Client: The target is a flavodoxin-like domain-containing protein from Bacillota: MKSAIVYKSVGGNTKLLADIIAQQLHIKAQSLITSVDVEDVELVYVGFWTDKGECDEDVKRFLKGLHHQKIFLFGTAGFGGDKSYFQGILTRVQTYIDDTNEIVGTYMCQGKMPDSVKQRYLKMSLEKPHDEHIQQMIANFEEAVTHPDLQDLENLRSAILETVK

The starting design is a 91-residue minibinder: NKELFDAFFDGEYAFMKAFALVDEKTPESRKEIKKNLKESFKAYDKAQKIRKKMSGAEKAEYKRRTKIFHNMFHIGKSMVKDVEKEEKAAQ

The two are predicted to dock like this:
Amino acid sequence: MKSAIVYKSVGGNTKLLADIIAQQLHIKAQSLITSVDVEDVELVYVGFWTDKGECDEDVKRFLKGLHHQKIFLFGTAGFGGDKSYFQGILTRVQTYIDDTNEIVGTYMCQGKMPDSVKQRYLKMSLEKPHDEHIQQMIANFEEAVTHPDLQDLENLRSAILETVK
Amino acid sequence: NKELFDAFFDGEYAFMKAFALVDEKTPESRKEIKKNLKESFKAYDKAQKIRKKMSGAEKAEYKRRTKIFHNMFHIGKSMVKDVEKEEKAAQ
């Protein structure tokens, strides 16, 4: 099956997922920095980072241009965690894909949040050193810094294998 | 549960918008901070009402997101107090 991998990444999280798919499929991933043409492709793997609870504008425009293709959606979110949270984001992104396409699989995992968010919490903790809620958010950031982790990547590989069956 | 997911998303997104503005220290940013935190608190109240009706098993499914949103709620309340103190000092 002729496939392409197209993604948009800001912090590197989604690029990491795209690179894993590229390695598994033995094809090169294409960053959506410029327009990408996939009209001759049967299965398009489309990667997004979570912007405002969905994908960013570049991914939105790309998805709206897909017709009569198979699509695998993959993405990352900084405050991820719950399966239903990821499913909610995926549902919103899928609204940009018309019904001439077939969604053959999806995957999301948590990704590392920007360092500026951590620095903002750290600044607040210096001003309010006993605020347990600020400390909990710093701890959550520290836990998330390891994502996407090895288990996330193995789960991605499994989702890709199920798609190509 | 779509209603709970929407409440988490709406509240977390509004909080992060306010959080991004805390260092700007202008009357315009303070107004925007309070506007977004009001939306975040409304979403938090909605989420708590939905969770109150859930079984223990259902609550466990959303435990991590609920804890994160709870922390945002309290930080948001602290942010409102800071903004109001700054506004009063500017009078």

Where do they meet?

Consultant: Every verdict on binding comes from a computed assessment of a predicted structure, with nothing measured. Binder helices 1 and 3 cover the target's loop around F79 and the helical surfaces bearing Y85, I89, Y121, M124 and M137. Around this largely hydrophobic patch, binder D6, D23 and D82 form salt bridges with target R92, K123 and K128, respectively.

Client: What does the binder mutation F15R do in helix 1?

Consultant: It is predicted to bind worse. Binder F15 only grazes target Y121, but with arginine there is no reliable model of the complex. A charge may be unwelcome beside this aromatic surface. The starting design remains the incumbent.

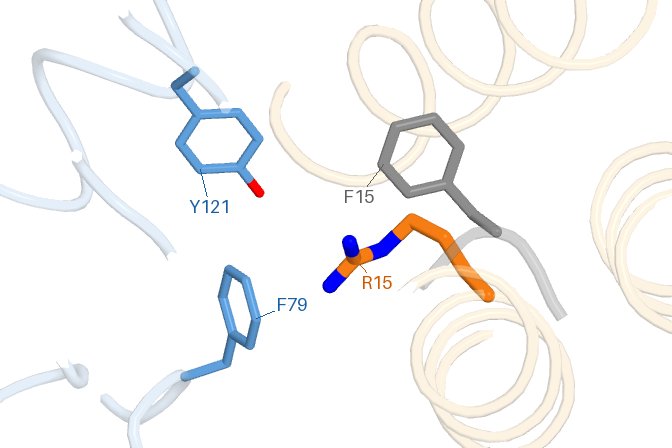
F15R near target F79 and Y121, with the old side chain gray, the new one orange and target residues blue. Throughout, dashed lines are the polar contacts of just the one model drawn; some don't hold up in repeat predictions, and the text doesn't count them.

Client: And F15V?

Consultant: That is also expected to hurt, and it is dropped. Again the candidate cannot be placed with confidence. Valine is uncharged, so charge cannot explain both results; position 15 may need an aromatic ring beside target Y121.

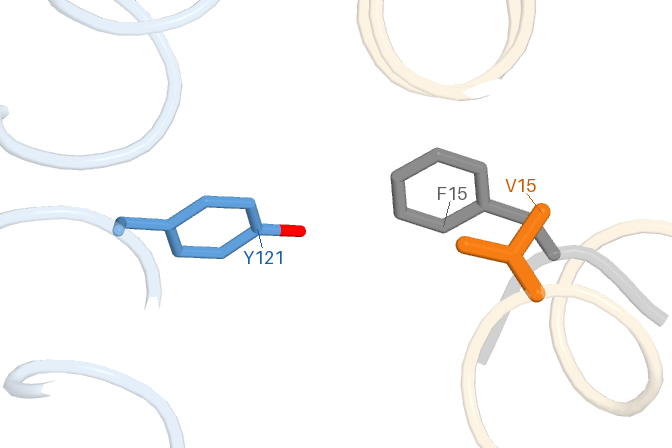
F15V beside target Y121.

Client: How about Y13I+H74Y?

Consultant: It scores about level with the incumbent, which stays. Isoleucine in helix 1 rests against target K52 as tyrosine does, and the new ring in helix 3 keeps the contact with target H133. Both positions seem to allow some variety.

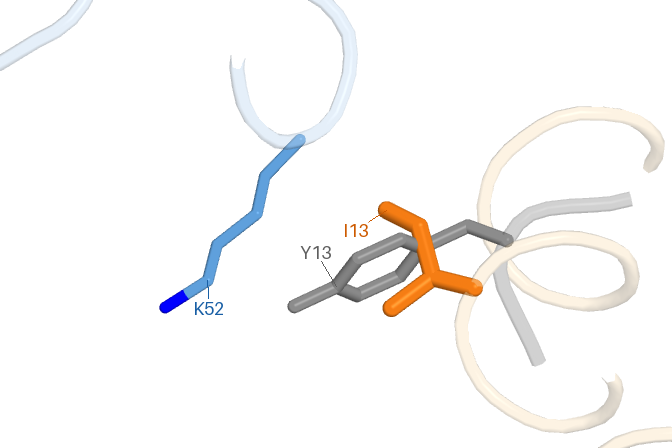
Y13I beside target K52.

Client: What about R65K+K67Y, in helix 3?

Consultant: The pair is expected to reduce affinity and is not kept. Binder R65 hydrogen-bonds to the backbone of target F79 and G80 and lies against F79 and Y85, while binder K67 hardly reaches target Q136. Lysine might not reproduce those bonds, but the candidate has no trustworthy placement, and either mutation could be responsible.

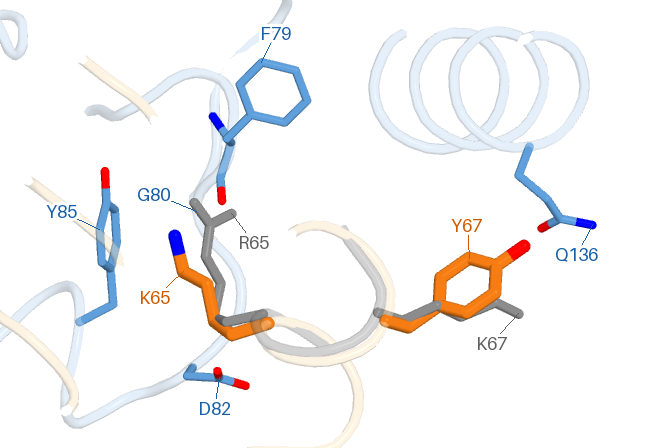
R65K+K67Y laid onto the earlier design's pose, with target F79, G80, D82, Y85 and Q136.

Client: How does Y13H+F19L fare?

Consultant: It is predicted to bind better and becomes the incumbent. In helix 1, histidine keeps the contact with target K52. Binder F19 lies against target R120, Y121 and M124; leucine retains the first two and adds a backbone hydrogen bond with R120, although binder V22 loses touch with that arginine. The smaller side chain may let the helix settle differently, but neither mutation can be credited alone.

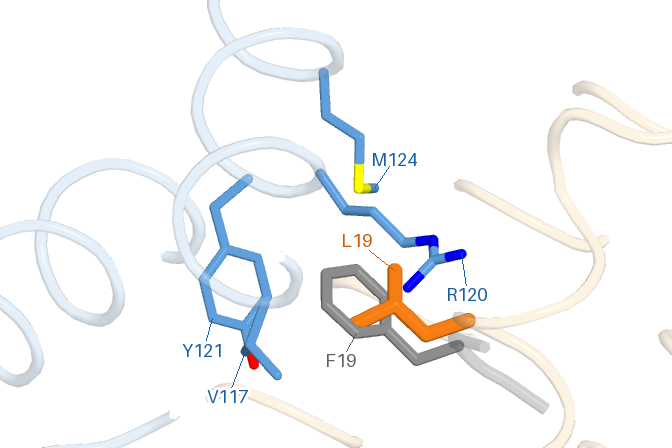
F19L among target V117, R120, Y121 and M124.

Client: On that design, what does F15Y+R65M do?

Consultant: It is expected to enhance affinity, and both mutations carry forward. Tyrosine keeps the ring against target Y121 and adds a hydrogen bond to it, consistent with an aromatic preference at position 15. Methionine preserves the backbone hydrogen bond with target D82, though here it lacks arginine's packing against target F79 and Y85. Binder E12 also gains contact with target F79, and binder R64 with target G80. The new hydroxyl is a plausible cause, but its effect is not isolated.

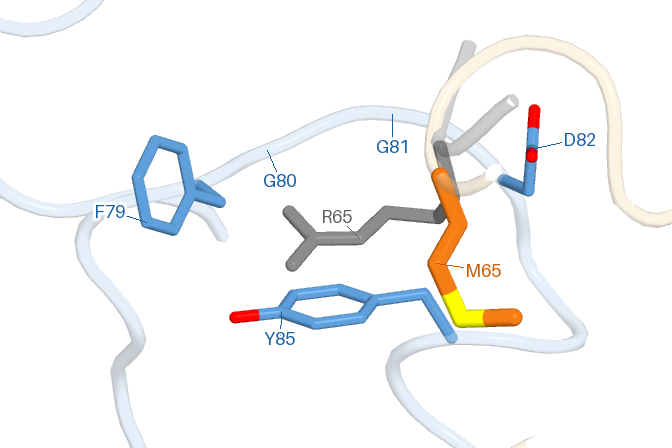
R65M beside target F79, G80, G81, D82 and Y85.

Client: What happens with A20E in helix 1?

Consultant: Predicted binding is essentially unchanged, so alanine stays. Glutamate could in principle pair with target R120, but like alanine it only brushes it. Binder Y15 also loses its packing against target Y121, at no evident cost.

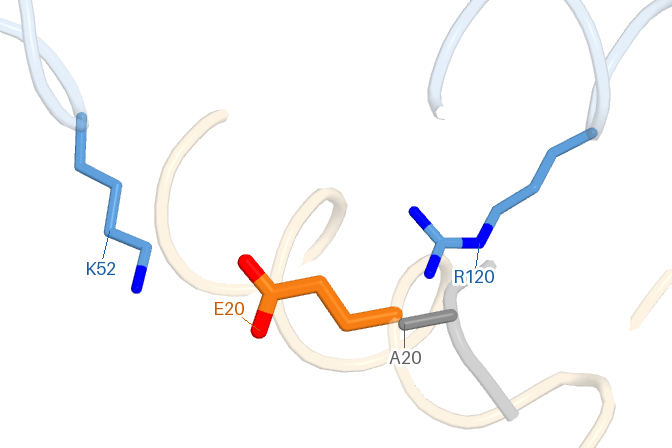
A20E with target K52 and R120.

Client: And F9D+Y62L?

Consultant: This candidate is predicted to bind far worse and is discarded. Binder F9, in helix 1, nestles against target G53, Y85 and I89, whereas aspartate merely skims Y85 and R92. In helix 3, leucine gives up tyrosine's packing against target S84, and binder F5 and R64 lose contacts too. Putting a small, charged group on a hydrophobic patch is probably the main cost, although Y62L may contribute.

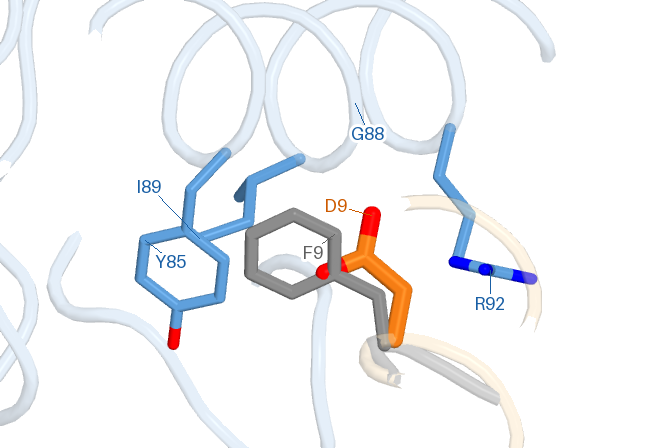
F9D near target Y85, G88, I89 and R92, with the old binder laid onto the new pose.

Client: What of I75T+S78D, further along helix 3?

Consultant: It scores below the incumbent and is set aside. Threonine keeps isoleucine's contacts with target H133 and I134 and adds M124, but brings a hydroxyl into greasy surroundings. Aspartate replaces serine's hydrogen bond to target K128 with a salt bridge, while approaching the like charge of target D131. Binder Y15 and M79 also lose packing. Either mutation could be at fault on this evidence.

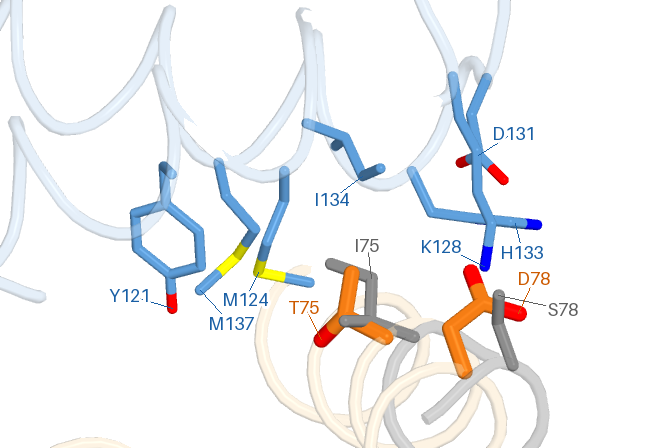
I75T+S78D with target M124, K128, D131, H133, I134 and M137.

Client: What does A20E+S78D give?

Consultant: No real change is predicted, and the incumbent holds. Binder position 20 still hardly meets target R120, and binder D78 again pairs with target K128 close to D131, so attraction and repulsion may cancel. Since A20E alone is neutral, S78D looks tolerated, which points to I75T as the likelier liability in the previous candidate.

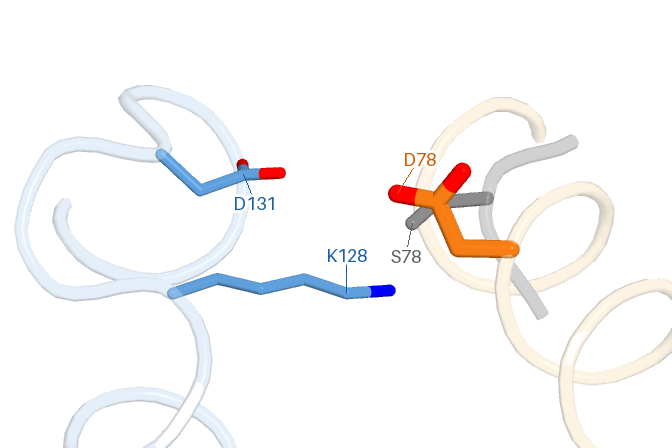
S78D near target K128 and D131.

Client: How about F5N+Y62Q?

Consultant: It scores about the same and is not adopted. Binder F5, early in helix 1, lies against target S84, Y85 and G88, and binder Y62 against target S84. Both amide replacements make only glancing contact, while binder F9 gains target G88. Giving up both rings has no apparent net cost.

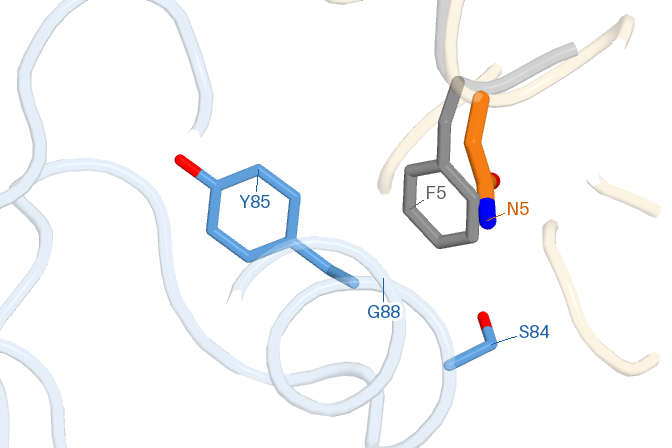
F5N beside target S84, Y85 and G88.

Client: And K52E+E61D?

Consultant: It is expected neither to help nor to hurt, so neither mutation is kept. The binder's position 52, in helix 2, has no lasting target contact with either charge. In helix 3, the shorter aspartate loses glutamate's packing against target S84 but retains the backbone hydrogen bond, suggesting that this packing matters little.

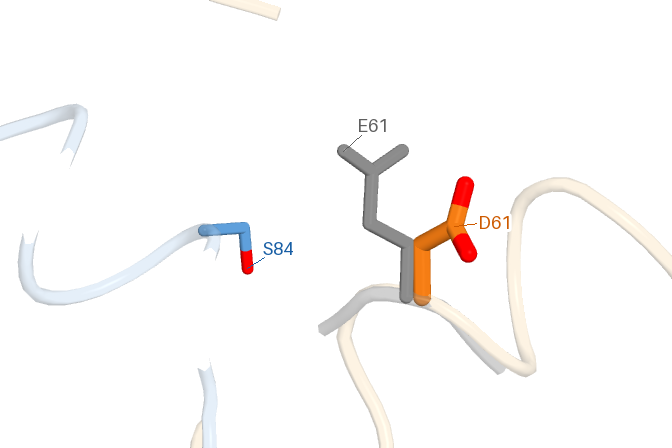
E61D beside target S84.

Client: What does M65E do?

Consultant: It is expected to reduce affinity, so methionine stays. Glutamate touches target Y85, but loses the backbone hydrogen bond with target D82 and puts a negative charge near that aspartate. Neighbouring binder R64 loses its hold on target G80 and G81, bonding to the F79 backbone instead. Repulsion probably unsettles the fit along this loop.

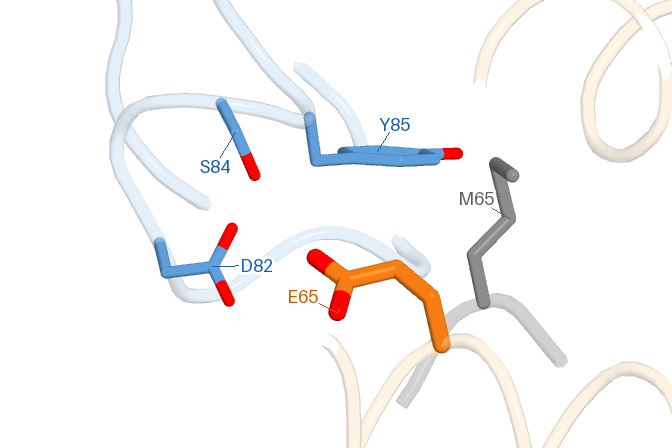
M65E near target D82, S84 and Y85.

Client: What about Y15E+R64F?

Consultant: It is predicted to bind worse, leaving the incumbent in place. Glutamate loses tyrosine's hydrogen bond and packing with target Y121. Binder R64 hydrogen-bonds with target G80, D82 and N140 and forms a salt bridge with E143; phenylalanine lies against target F79, G80 and D82 with none of those polar links. Binder E12 and M72 also lose target F79. Both mutations remove specific interactions, so the blame cannot be divided.

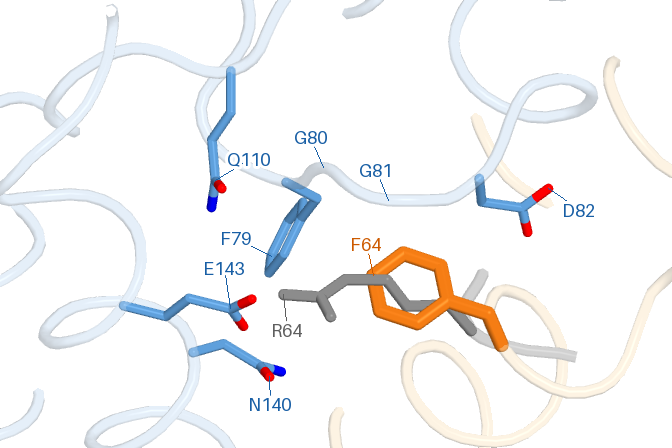
R64F with target F79, G80, G81, D82, N140 and E143.

Client: How does F8W+I68T compare?

Consultant: It scores on a par with the incumbent and is not carried on. In helix 1, tryptophan loses phenylalanine's contact with target Y85. In helix 3, threonine sits against target F79 and M137 as isoleucine does, so a smaller branched residue seems acceptable there.

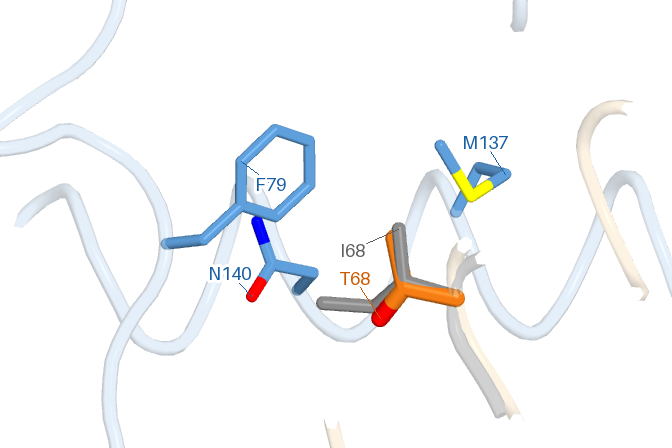
I68T near target F79, M137 and N140.

Client: And E61Y?

Consultant: Predicted affinity hardly moves, and glutamate stays. Tyrosine keeps both the packing and the backbone hydrogen bond with target S84. With aspartate also tolerated, side-chain identity appears to matter little here.

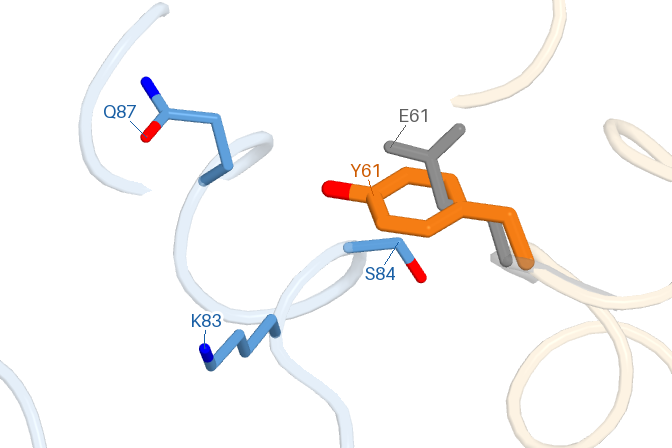
E61Y beside target K83, S84 and Q87.

Client: What does M79V do in helix 3?

Consultant: It is predicted to bind about equally well and is not taken up. Methionine rests on target M124, which the shorter valine scarcely reaches, so that contact probably contributes little.

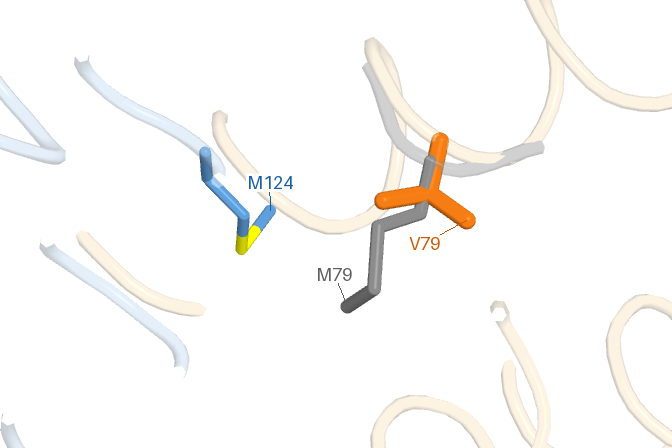
M79V beside target M124.

Client: And F5N by itself?

Consultant: It is expected to help and becomes the incumbent. Asparagine only brushes target S84, Y85 and G88, where phenylalanine packs. However, binder F9 gains target G88, and binder E12 now touches and hydrogen-bonds to target Y85, while binder R64 loses its packing against target G80. Removing the bulky ring may let its neighbours fit better. The neutral result for F5N+Y62Q then suggests that Y62Q cancels the benefit.

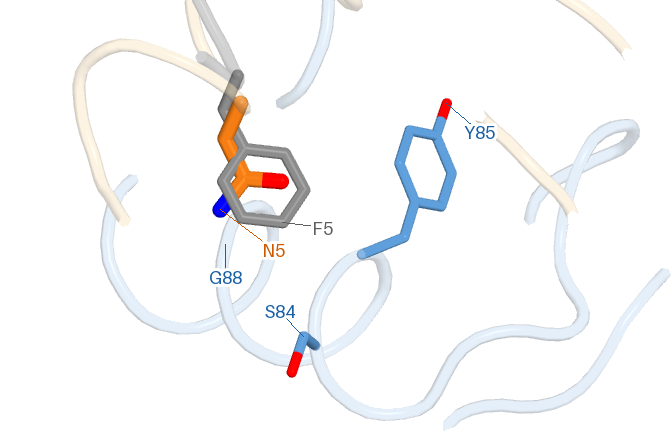
F5N with target S84, Y85 and G88.

Client: Which design comes out best overall?

Consultant: The one carrying F5N+Y13H+F15Y+F19L+R65M, which is predicted to bind far better than the start, with a confidently modelled interface: NKELNDAFFDGEHAYMKALALVDEKTPESRKEIKKNLKESFKAYDKAQKIRKKMSGAEKAEYKRMTKIFHNMFHIGKSMVKDVEKEEKAAQ

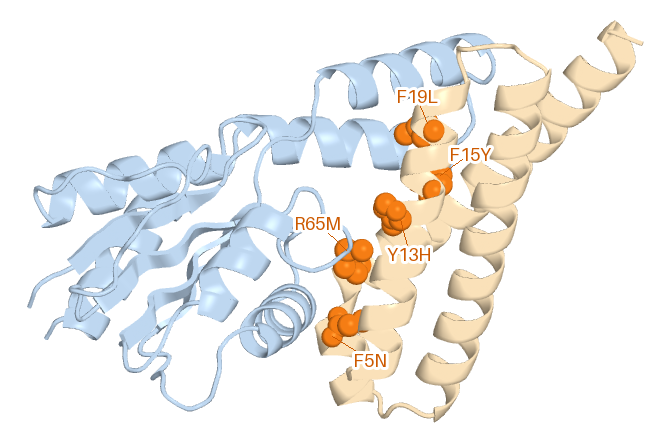
The final complex, with the target pale blue, the binder pale orange and side chains that differ from the start as orange spheres.

Client: What does this target want from a binder?

Consultant: The predictions favor a hydrophobic face spread over two helices. On helix 1, that means F9 against target Y85 and I89, an aromatic residue at 15 against target Y121, and M16 and L19 alongside. Position 5 does better with asparagine than phenylalanine. On helix 3, M65, I68 and M72 cover target F79, position 75 seems to prefer a nonpolar side chain, and Y62 appears worth keeping against target S84.

Among polar contacts, the favored design keeps binder R64 linked to the target's G80 loop and E143, along with the outer salt bridges from binder D6, D23 and D82, which no candidate tests. Binder positions 13, 20, 52, 61, 74, 78 and 79 look tolerant. The predictions argue against arginine or valine at 15 and glutamate at 65. Less certainly, because the evidence comes from paired mutations, they disfavor an acid at 9 or 15, threonine at 75 and the loss of arginine at 64.